# A nanobody against barrier-to-autointegration factor 1

The target, barrier-to-autointegration factor 1 from Bdelloidea: MSSSTTQKFREFMAEPIGDKSIRDVPGIGDVLGTKLSEAGYERAYTLFGKYLLCDKDVEQFQDWIQTQCGANSHQAKSAAQAFADWAEAFI

The starting nanobody: QVKLEESGGGLVQAGRSLRLSCAASEHLSSFILMGWFRQAPGKERESVAVIAIEPGHASYADSVKGRFTISRDNAKKTLYLQMNSLKPEDTAVYYCAAIRRSPKNTMSWGQGTQVTVSS

This is the structural model for those sequences.
Amino acid sequence: MSSSTTQKFREFMAEPIGDKSIRDVPGIGDVLGTKLSEAGYERAYTLFGKYLLCDKDVEQFQDWIQTQCGANSHQAKSAAQAFADWAEAFI
Amino acid sequence: QVKLEESGGGLVQAGRSLRLSCAASEHLSSFILMGWFRQAPGKERESVAVIAIEPGHASYADSVKGRFTISRDNAKKTLYLQMNSLKPEDTAVYYCAAIRRSPKNTMSWGQGTQVTVSS
């Protein structure tokens, strides 16, 4: 059975980012998604905007998301990788 | 195809202000994100400010926070960058960029406008 990260990553990459929920981002489940939503990041693309501002420094984005919502390093890397791969494939 | 046209660049003394405009060929609701990027001589292009079109959430590079403001006017189909307290380090070609909401959502770029800040 695919892990939720592997399945979620495939689903995230299958189409344009559109109006996807923050909870559709790999590494971001209900707990982290609630914290991000409370901070104004309801949609995946809002968080992607933050990723773009850290595009030269992947560690900066990872550190920021860990601080912002308590993501562990694996969750932070998953979100960063998904945005990086999505940007490569669709932009 | 999206067309983006920047304006408002120029030569300005340090400490002064400029306002950049970016006119889009279609309504801004067609985009998920718009932003300003810049490229200084000998450097890689970097993000300056990004706005999520709905609900208007703005984010800034640390180097410009408190000095620059990104905004938009939906009726005029225009994105703005208000640049206050300009520094020589802000000298660059500034590019407007947008990402469409639709499946053909390549990042579209303007041709750039030069901003030169003299000390």
């Amino acid at each position: 059975m695919s892990s939720s990260t592997t399945q979620k990553f495939r689903e995230f990459m299958a189409e344009p980012i559109g109006d996807k929920s923050i909870r559709d981002v790999p590494g971001i489940g209900d707990v982290l998604g609630t914290k991000l939503s409370e901070a104004g990041y309801e949609r995946a693309y809002t968080l992607f905007g933050k990723y773009l501002l850290c595009d030269k420094d992947v560690e900066q984005f990872q550190d920021w998301i860990q601080t912002q919502c308590g993501a562990n390093s694996h969750q932070a890397k998953s979100a960063a990788q998904a945005f990086a791969d999505w940007a490569e494939a669709f932009i | 195809q999206v067309k983006l046209e920047e304006s408002g660049g120029g030569l300005v003394q340090a400490g002064r202000s400029l306002r950049l405009s970016c006119a889009a060929s279609e309504h801004l609701s067609s985009f998920i994100l718009m932003g300003w990027f810049r490229q200084a001589p000998g450097k890689e292009r970097e993000s300056v400010a990004v706005i999520a079109i709905e609900p208007g959430h703005a984010s800034y590079a640390d180097s410009v926070k408190g000095r620059f403001t990104i905004s938009r006017d939906n009726a005029k189909k225009t994105l703005y960058l208000q640049m206050n307290s300009l520094k020589p380090e802000d000298t660059a070609v500034y590019y407007c960029a947008a990402i469409r909401r639709s499946p053909k959502n390549t990042m579209s770029w303007g041709q750039g406008t030069q901003v030169t800040v003299s000390s």

The site combined a largely helical surface, including target Y45, T46, G49 and L53, with loop residues P16 and D19 and the C-terminal F90 and I91. Residues are numbered sequentially along each chain, without an antibody numbering scheme. All structures and effects described here were computed from models of the interface, not measured.

Each round altered the template, the best design so far. Substitutions always refer to the nanobody.

## CDR3 and the target's loops

Round 1 made R101I, replacing an arginine that formed a salt bridge with target D19. The variant underperformed in silico and could not be placed reliably on the target. Isoleucine cannot pair with a carboxylate, which probably explained the loss.

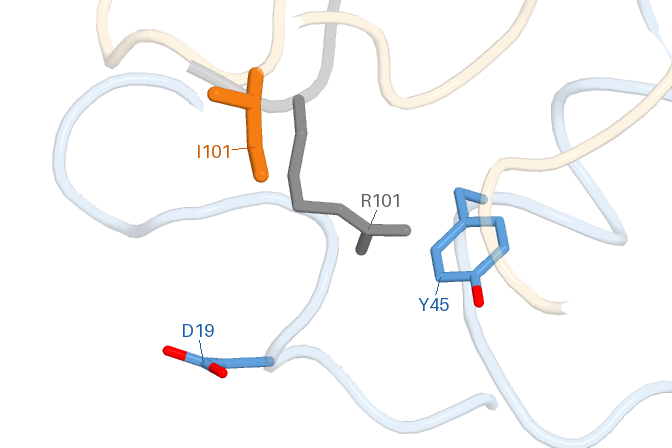
R101I near target D19 and Y45, with the old side chain gray, the new one orange and target residues blue. Throughout, dashed lines are the polar contacts of just the one model drawn; some don't hold up in repeat predictions, and the text doesn't count them.

Round 2 combined A58P and R100Y, at positions with no lasting hold on the target. Computed binding stayed about level, so the template was retained. Neither new residue found a partner.

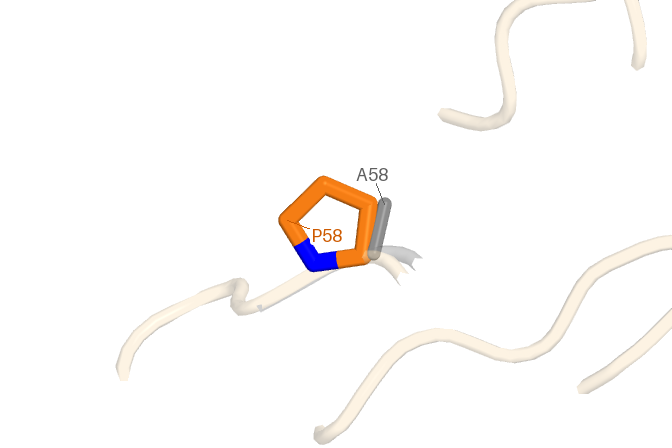
A58P, with no target residue close enough to draw.

In round 3, P103V and T106L replaced residues that grazed target P16 and F90, respectively. The modelled interface was essentially unchanged. Valine and leucine made the same marginal contacts, so their hydrophobic surface apparently went unused.

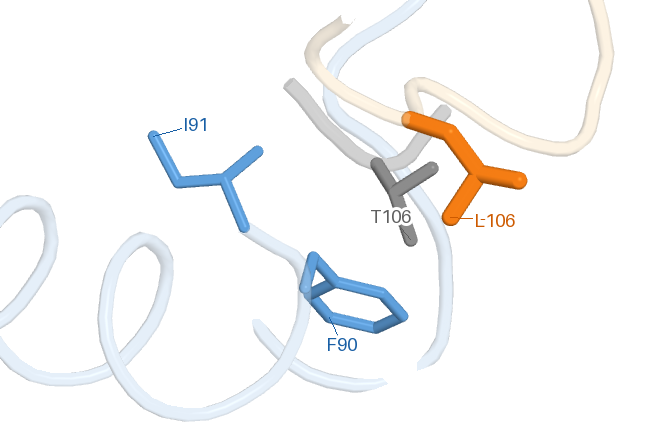
T106L beside target F90 and I91.

Round 4 introduced K104R where lysine had no consistent target contact. The exchange was computed to be neutral. Arginine preserved the charge and only brushed target P16.

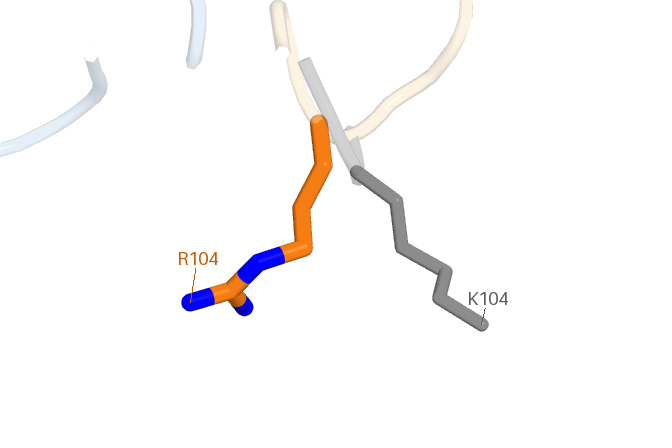
K104R, with no target residue near enough to show.

Round 5 paired R101K, at the salt bridge to target D19, with P103S, at the fringe of target P16. The pair performed much like the template in silico. Serine stayed peripheral, and lysine only skimmed target P16, G18 and D19. Keeping a positive charge near D19 may have sufficed, even without a defined bridge.

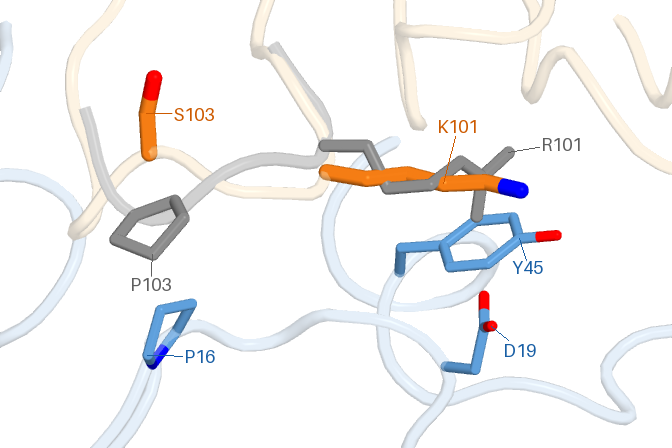
R101K and P103S near target P16, D19 and Y45.

Round 6 made I32P and R101Y, changing a CDR1 residue that rested against target Y45 and the partner of target D19. Computed binding fell sharply, and no dependable binding geometry emerged. Lost charge, a proline-distorted CDR1, or both could have been responsible.

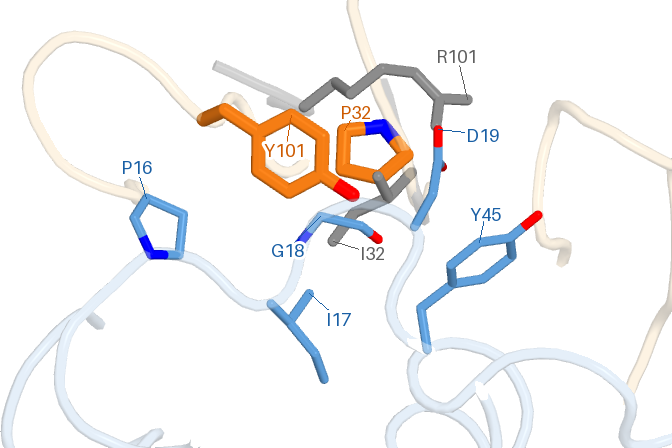
I32P and R101Y with target P16, I17, G18, D19 and Y45.

## The helical face and its surroundings

Round 7 tested P55D in CDR2, where proline had no stable target contact. Predicted binding hardly moved, and the template stood. Aspartate lightly touched target Y45 and T46, while nanobody A52 lost its contact with T46 and nanobody E54 its backbone hydrogen bond to Y45.

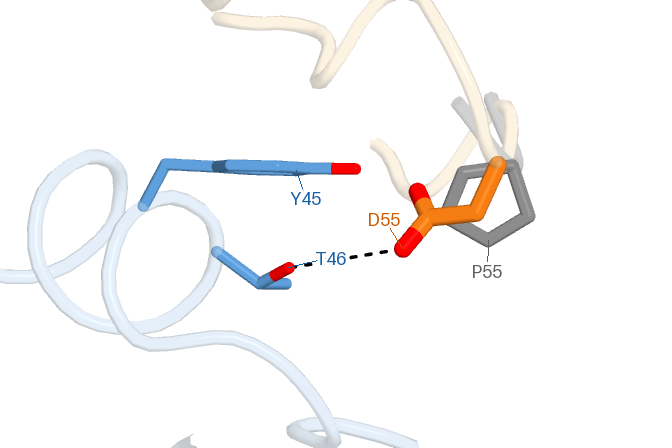
P55D beside target Y45 and T46.

Round 8 made A52I, enlarging an alanine that lay against target Y45 and T46. This was predicted to weaken binding, and the nanobody's placement became uncertain. The branched side chain was probably too large for a space that suited a methyl group.

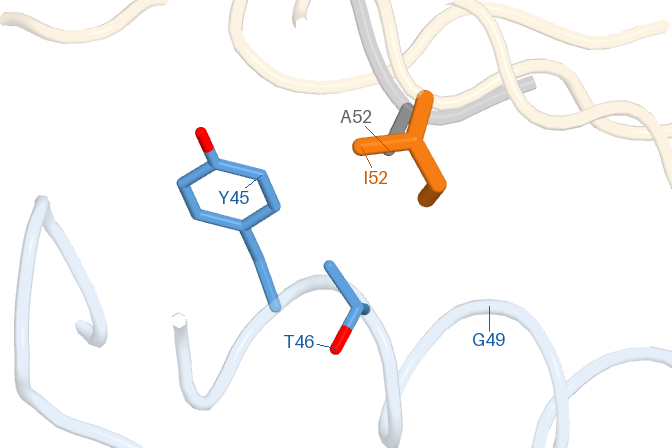
A52I with target Y45, T46 and G49.

In round 9, I99D replaced a CDR3 isoleucine in glancing contact with target F48, L52 and I91. It was computed to be strongly unfavorable, leaving no credible model of the complex. Even light contacts can matter: a carboxylate among these nonpolar groups would likely shed water without finding a compensating partner.

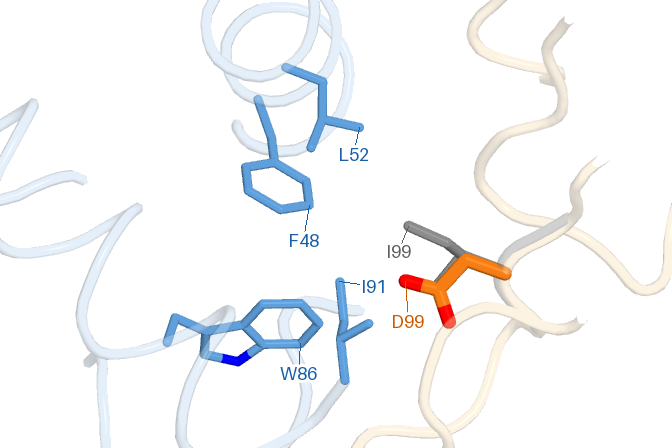
I99D laid onto the earlier design's pose, with target F48, L52, W86 and I91.

Round 10 combined S59L and P103R; serine had rested on target L53, and proline had grazed target P16. The modelled interface improved, and this design became the template.

Leucine spread across target Y41, G49, K50 and L53, while arginine settled against P16. Nanobody S47 and H57 gained hydrogen bonds to the backbones of target L53 and G40, respectively, and nanobody K65 no longer sat close to the like-charged target K50. Leucine plausibly filled space over the helix left open by the side-chain-free G49, although neither substitution was tested alone.

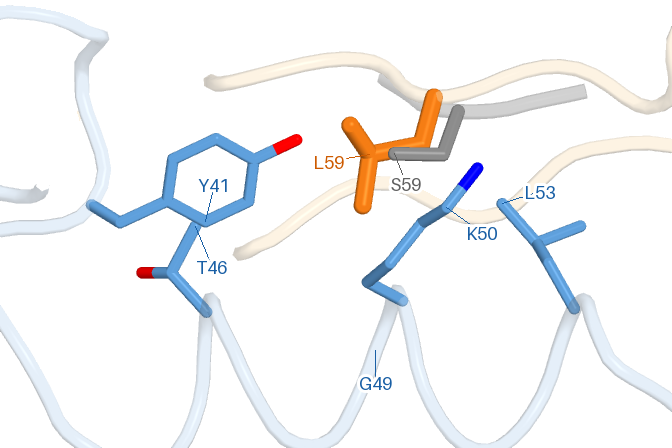
S59L with target Y41, T46, G49, K50 and L53.

Round 11 revisited P55D together with S102D. The proline lacked a steady partner, and the serine was just within reach of target P16. The pair outperformed the template in silico, and both were carried forward.

Nanobody D55 skimmed target Y45 and T46, and nanobody D102 skimmed P16. The contacts lost in round 7 disappeared again, and nanobody E54 approached the like-charged target D19. These changes did not explain the gain.

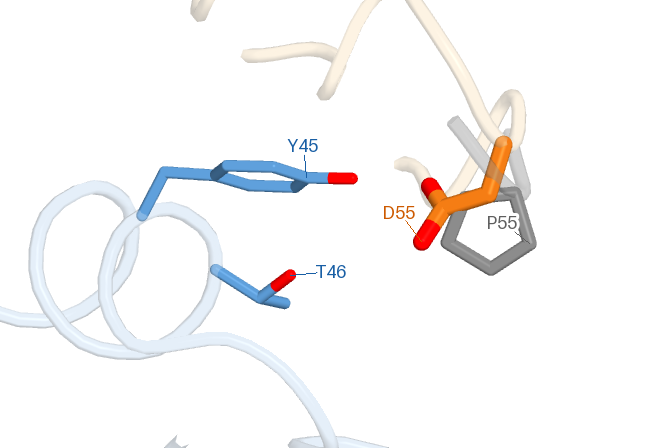
P55D next to target Y45 and T46.

Round 12 made H57N and L59I. Histidine had hydrogen-bonded to the backbone of target G40 and leaned on G40 and T46; leucine had covered target Y41, G49, K50 and L53. The modelled interface deteriorated markedly.

Asparagine kept the hydrogen bond but not the packing, and isoleucine reached only target T46 and L53. Nanobody I32 also lost target Y45, and nanobody S47 its bond to the L53 backbone. Shape seemed important here, though the two effects could not be separated.

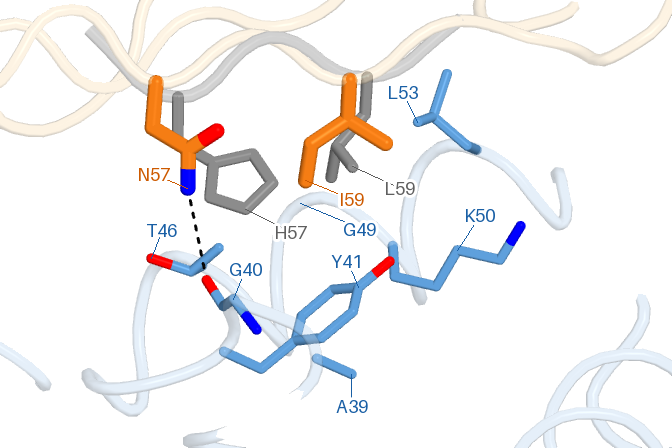
H57N and L59I with target A39, G40, Y41, T46, G49, K50 and L53.

## The target's C-terminus and the D19 loop

Round 13 introduced T106A, shortening a threonine that brushed target F90. Computed binding went up, and the variant became the template. Nanobody A106 and N105 both gained backbone-to-backbone hydrogen bonds with F90, while nanobody R103 eased away from target P16. A smaller side chain probably let the main chains approach, which the bulkier leucine of round 3 had not achieved.

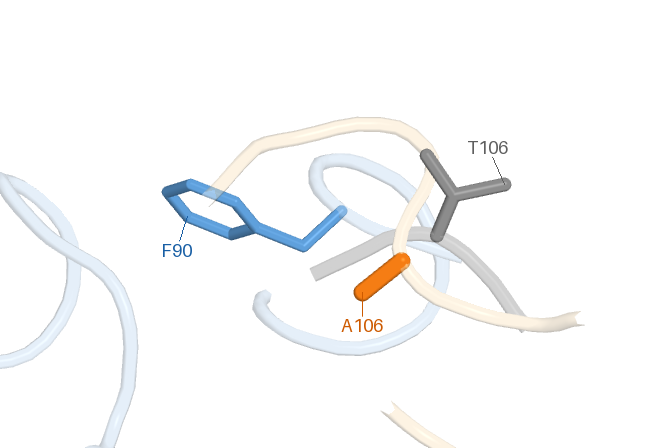
T106A beside target F90.

Round 14 combined R101V and R103K. The former arginine bridged to target D19, and the latter lightly touched target P16 and F90. The design underperformed in silico.

Lysine hydrogen-bonded to the backbone of target A14 and lay against E15, P16 and F90, but valine merely grazed P16. The missing salt bridge probably outweighed the added contacts.

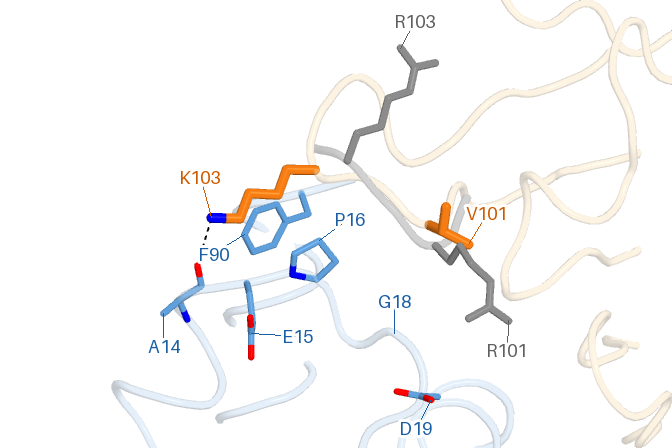
R101V and R103K with target A14, E15, P16, G18, D19 and F90.

In round 15, L33V shortened a leucine resting on target F48 and G49, and R101P replaced the partner of target D19. Together they were predicted to weaken binding greatly, and no trustworthy pose was found. Reduced hydrophobic reach, lost charge and a constrained CDR3 were all possible causes.

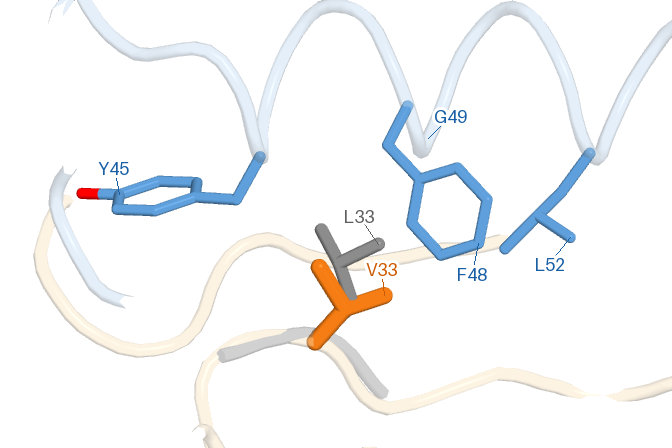
L33V with target Y45, F48, G49 and L52.

Round 16 made R101F alone, again at the salt bridge to target D19. Computed binding dropped steeply. Phenylalanine only brushed target P16; nanobody L33 lost target G49, and nanobody N105 its hydrogen bond to target F90. As the other variants at 101 had suggested, bulk seemed no substitute for positive charge.

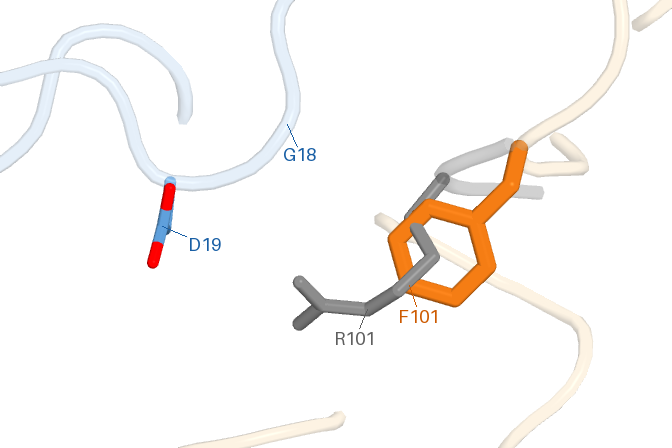
R101F near target G18 and D19.

## CDR2 and the CDR3 rim

Round 17 paired L59P with D102G. Leucine had spanned target Y41, G49, K50 and L53, whereas aspartate had only skimmed target P16. The combination was computed to be highly unfavorable.

Proline retained only L53, and glycine remained marginal. Despite some new contacts elsewhere, the hydrogen bonds to the backbones of target G40 and F90 vanished. Either lost packing at 59 or a looser CDR3 could have shifted the nanobody.

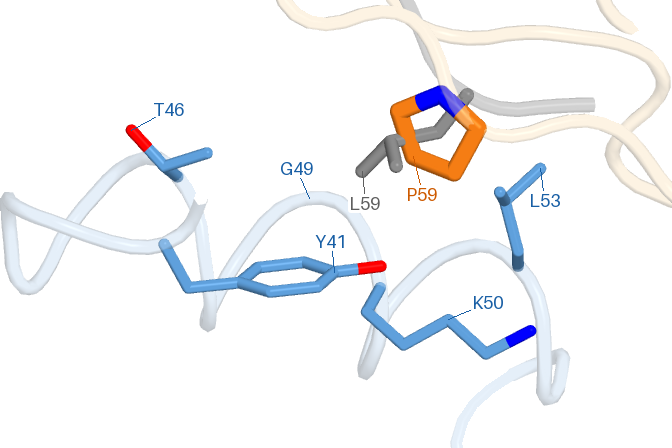
L59P with target Y41, T46, G49, K50 and L53.

Round 18 tested R100Y alone, at an arginine with no persistent target contact. It was predicted to strengthen binding and entered the template. Tyrosine made no steady contact either, leaving the gain unexplained. The same substitution had been neutral alongside A58P in round 2, so context apparently mattered.

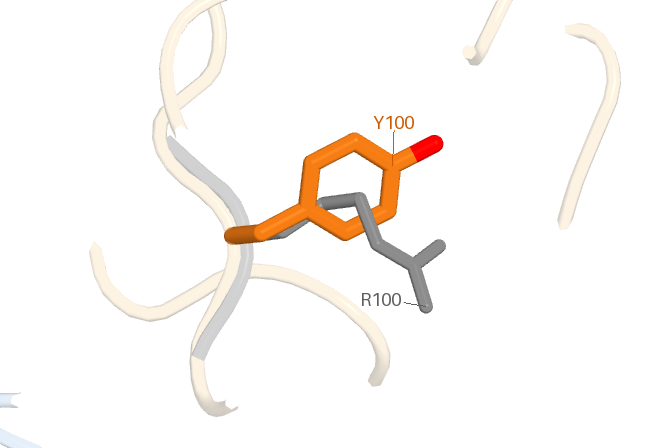
R100Y, with no target residue close enough to draw.

Round 19 made N105K, at a residue whose backbone hydrogen-bonded to that of target F90. Computed binding was about the same, and the substitution was not kept. Lysine only grazed F90, suggesting that this particular bond was dispensable.

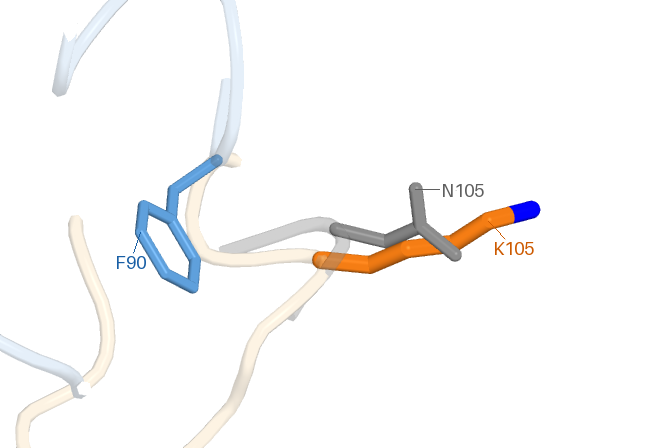
N105K beside target F90.

## The assembled interface

The best design came from round 18 and carried P55D, S59L, R100Y, S102D, P103R and T106A. It far outperformed the starting nanobody in silico, and its interface was predicted with confidence.

Its sequence: QVKLEESGGGLVQAGRSLRLSCAASEHLSSFILMGWFRQAPGKERESVAVIAIEDGHALYADSVKGRFTISRDNAKKTLYLQMNSLKPEDTAVYYCAAIYRDRKNAMSWGQGTQVTVSS

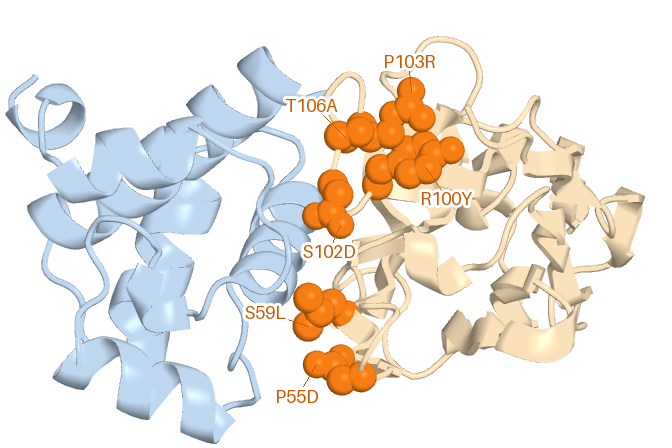
The whole final complex, with the target pale blue, the nanobody pale orange and side chains that differ from the start as orange spheres.

The predictions favored a positive residue at nanobody position 101 facing target D19, with arginine forming the salt bridge and lysine apparently tolerated. On the helical face, they favored leucine at 59 across target Y41, G49, K50 and L53, histidine at 57 beside G40 and T46, and a small alanine at 52 against Y45. Nonpolar I32, L33 and I99 of the nanobody were best retained, although the evidence for 32, 33, 57 and 59 came only from paired substitutions. At 106, alanine was preferred, probably because it allowed backbone bonding to target F90.

The changes to avoid, on these predictions, were uncharged residues at 101, added bulk at 52 and an acid at 99. Designs with proline at 32, 59 or 101, or with a beta-branched residue replacing leucine at 33 or 59, also fared poorly in silico, always alongside another substitution.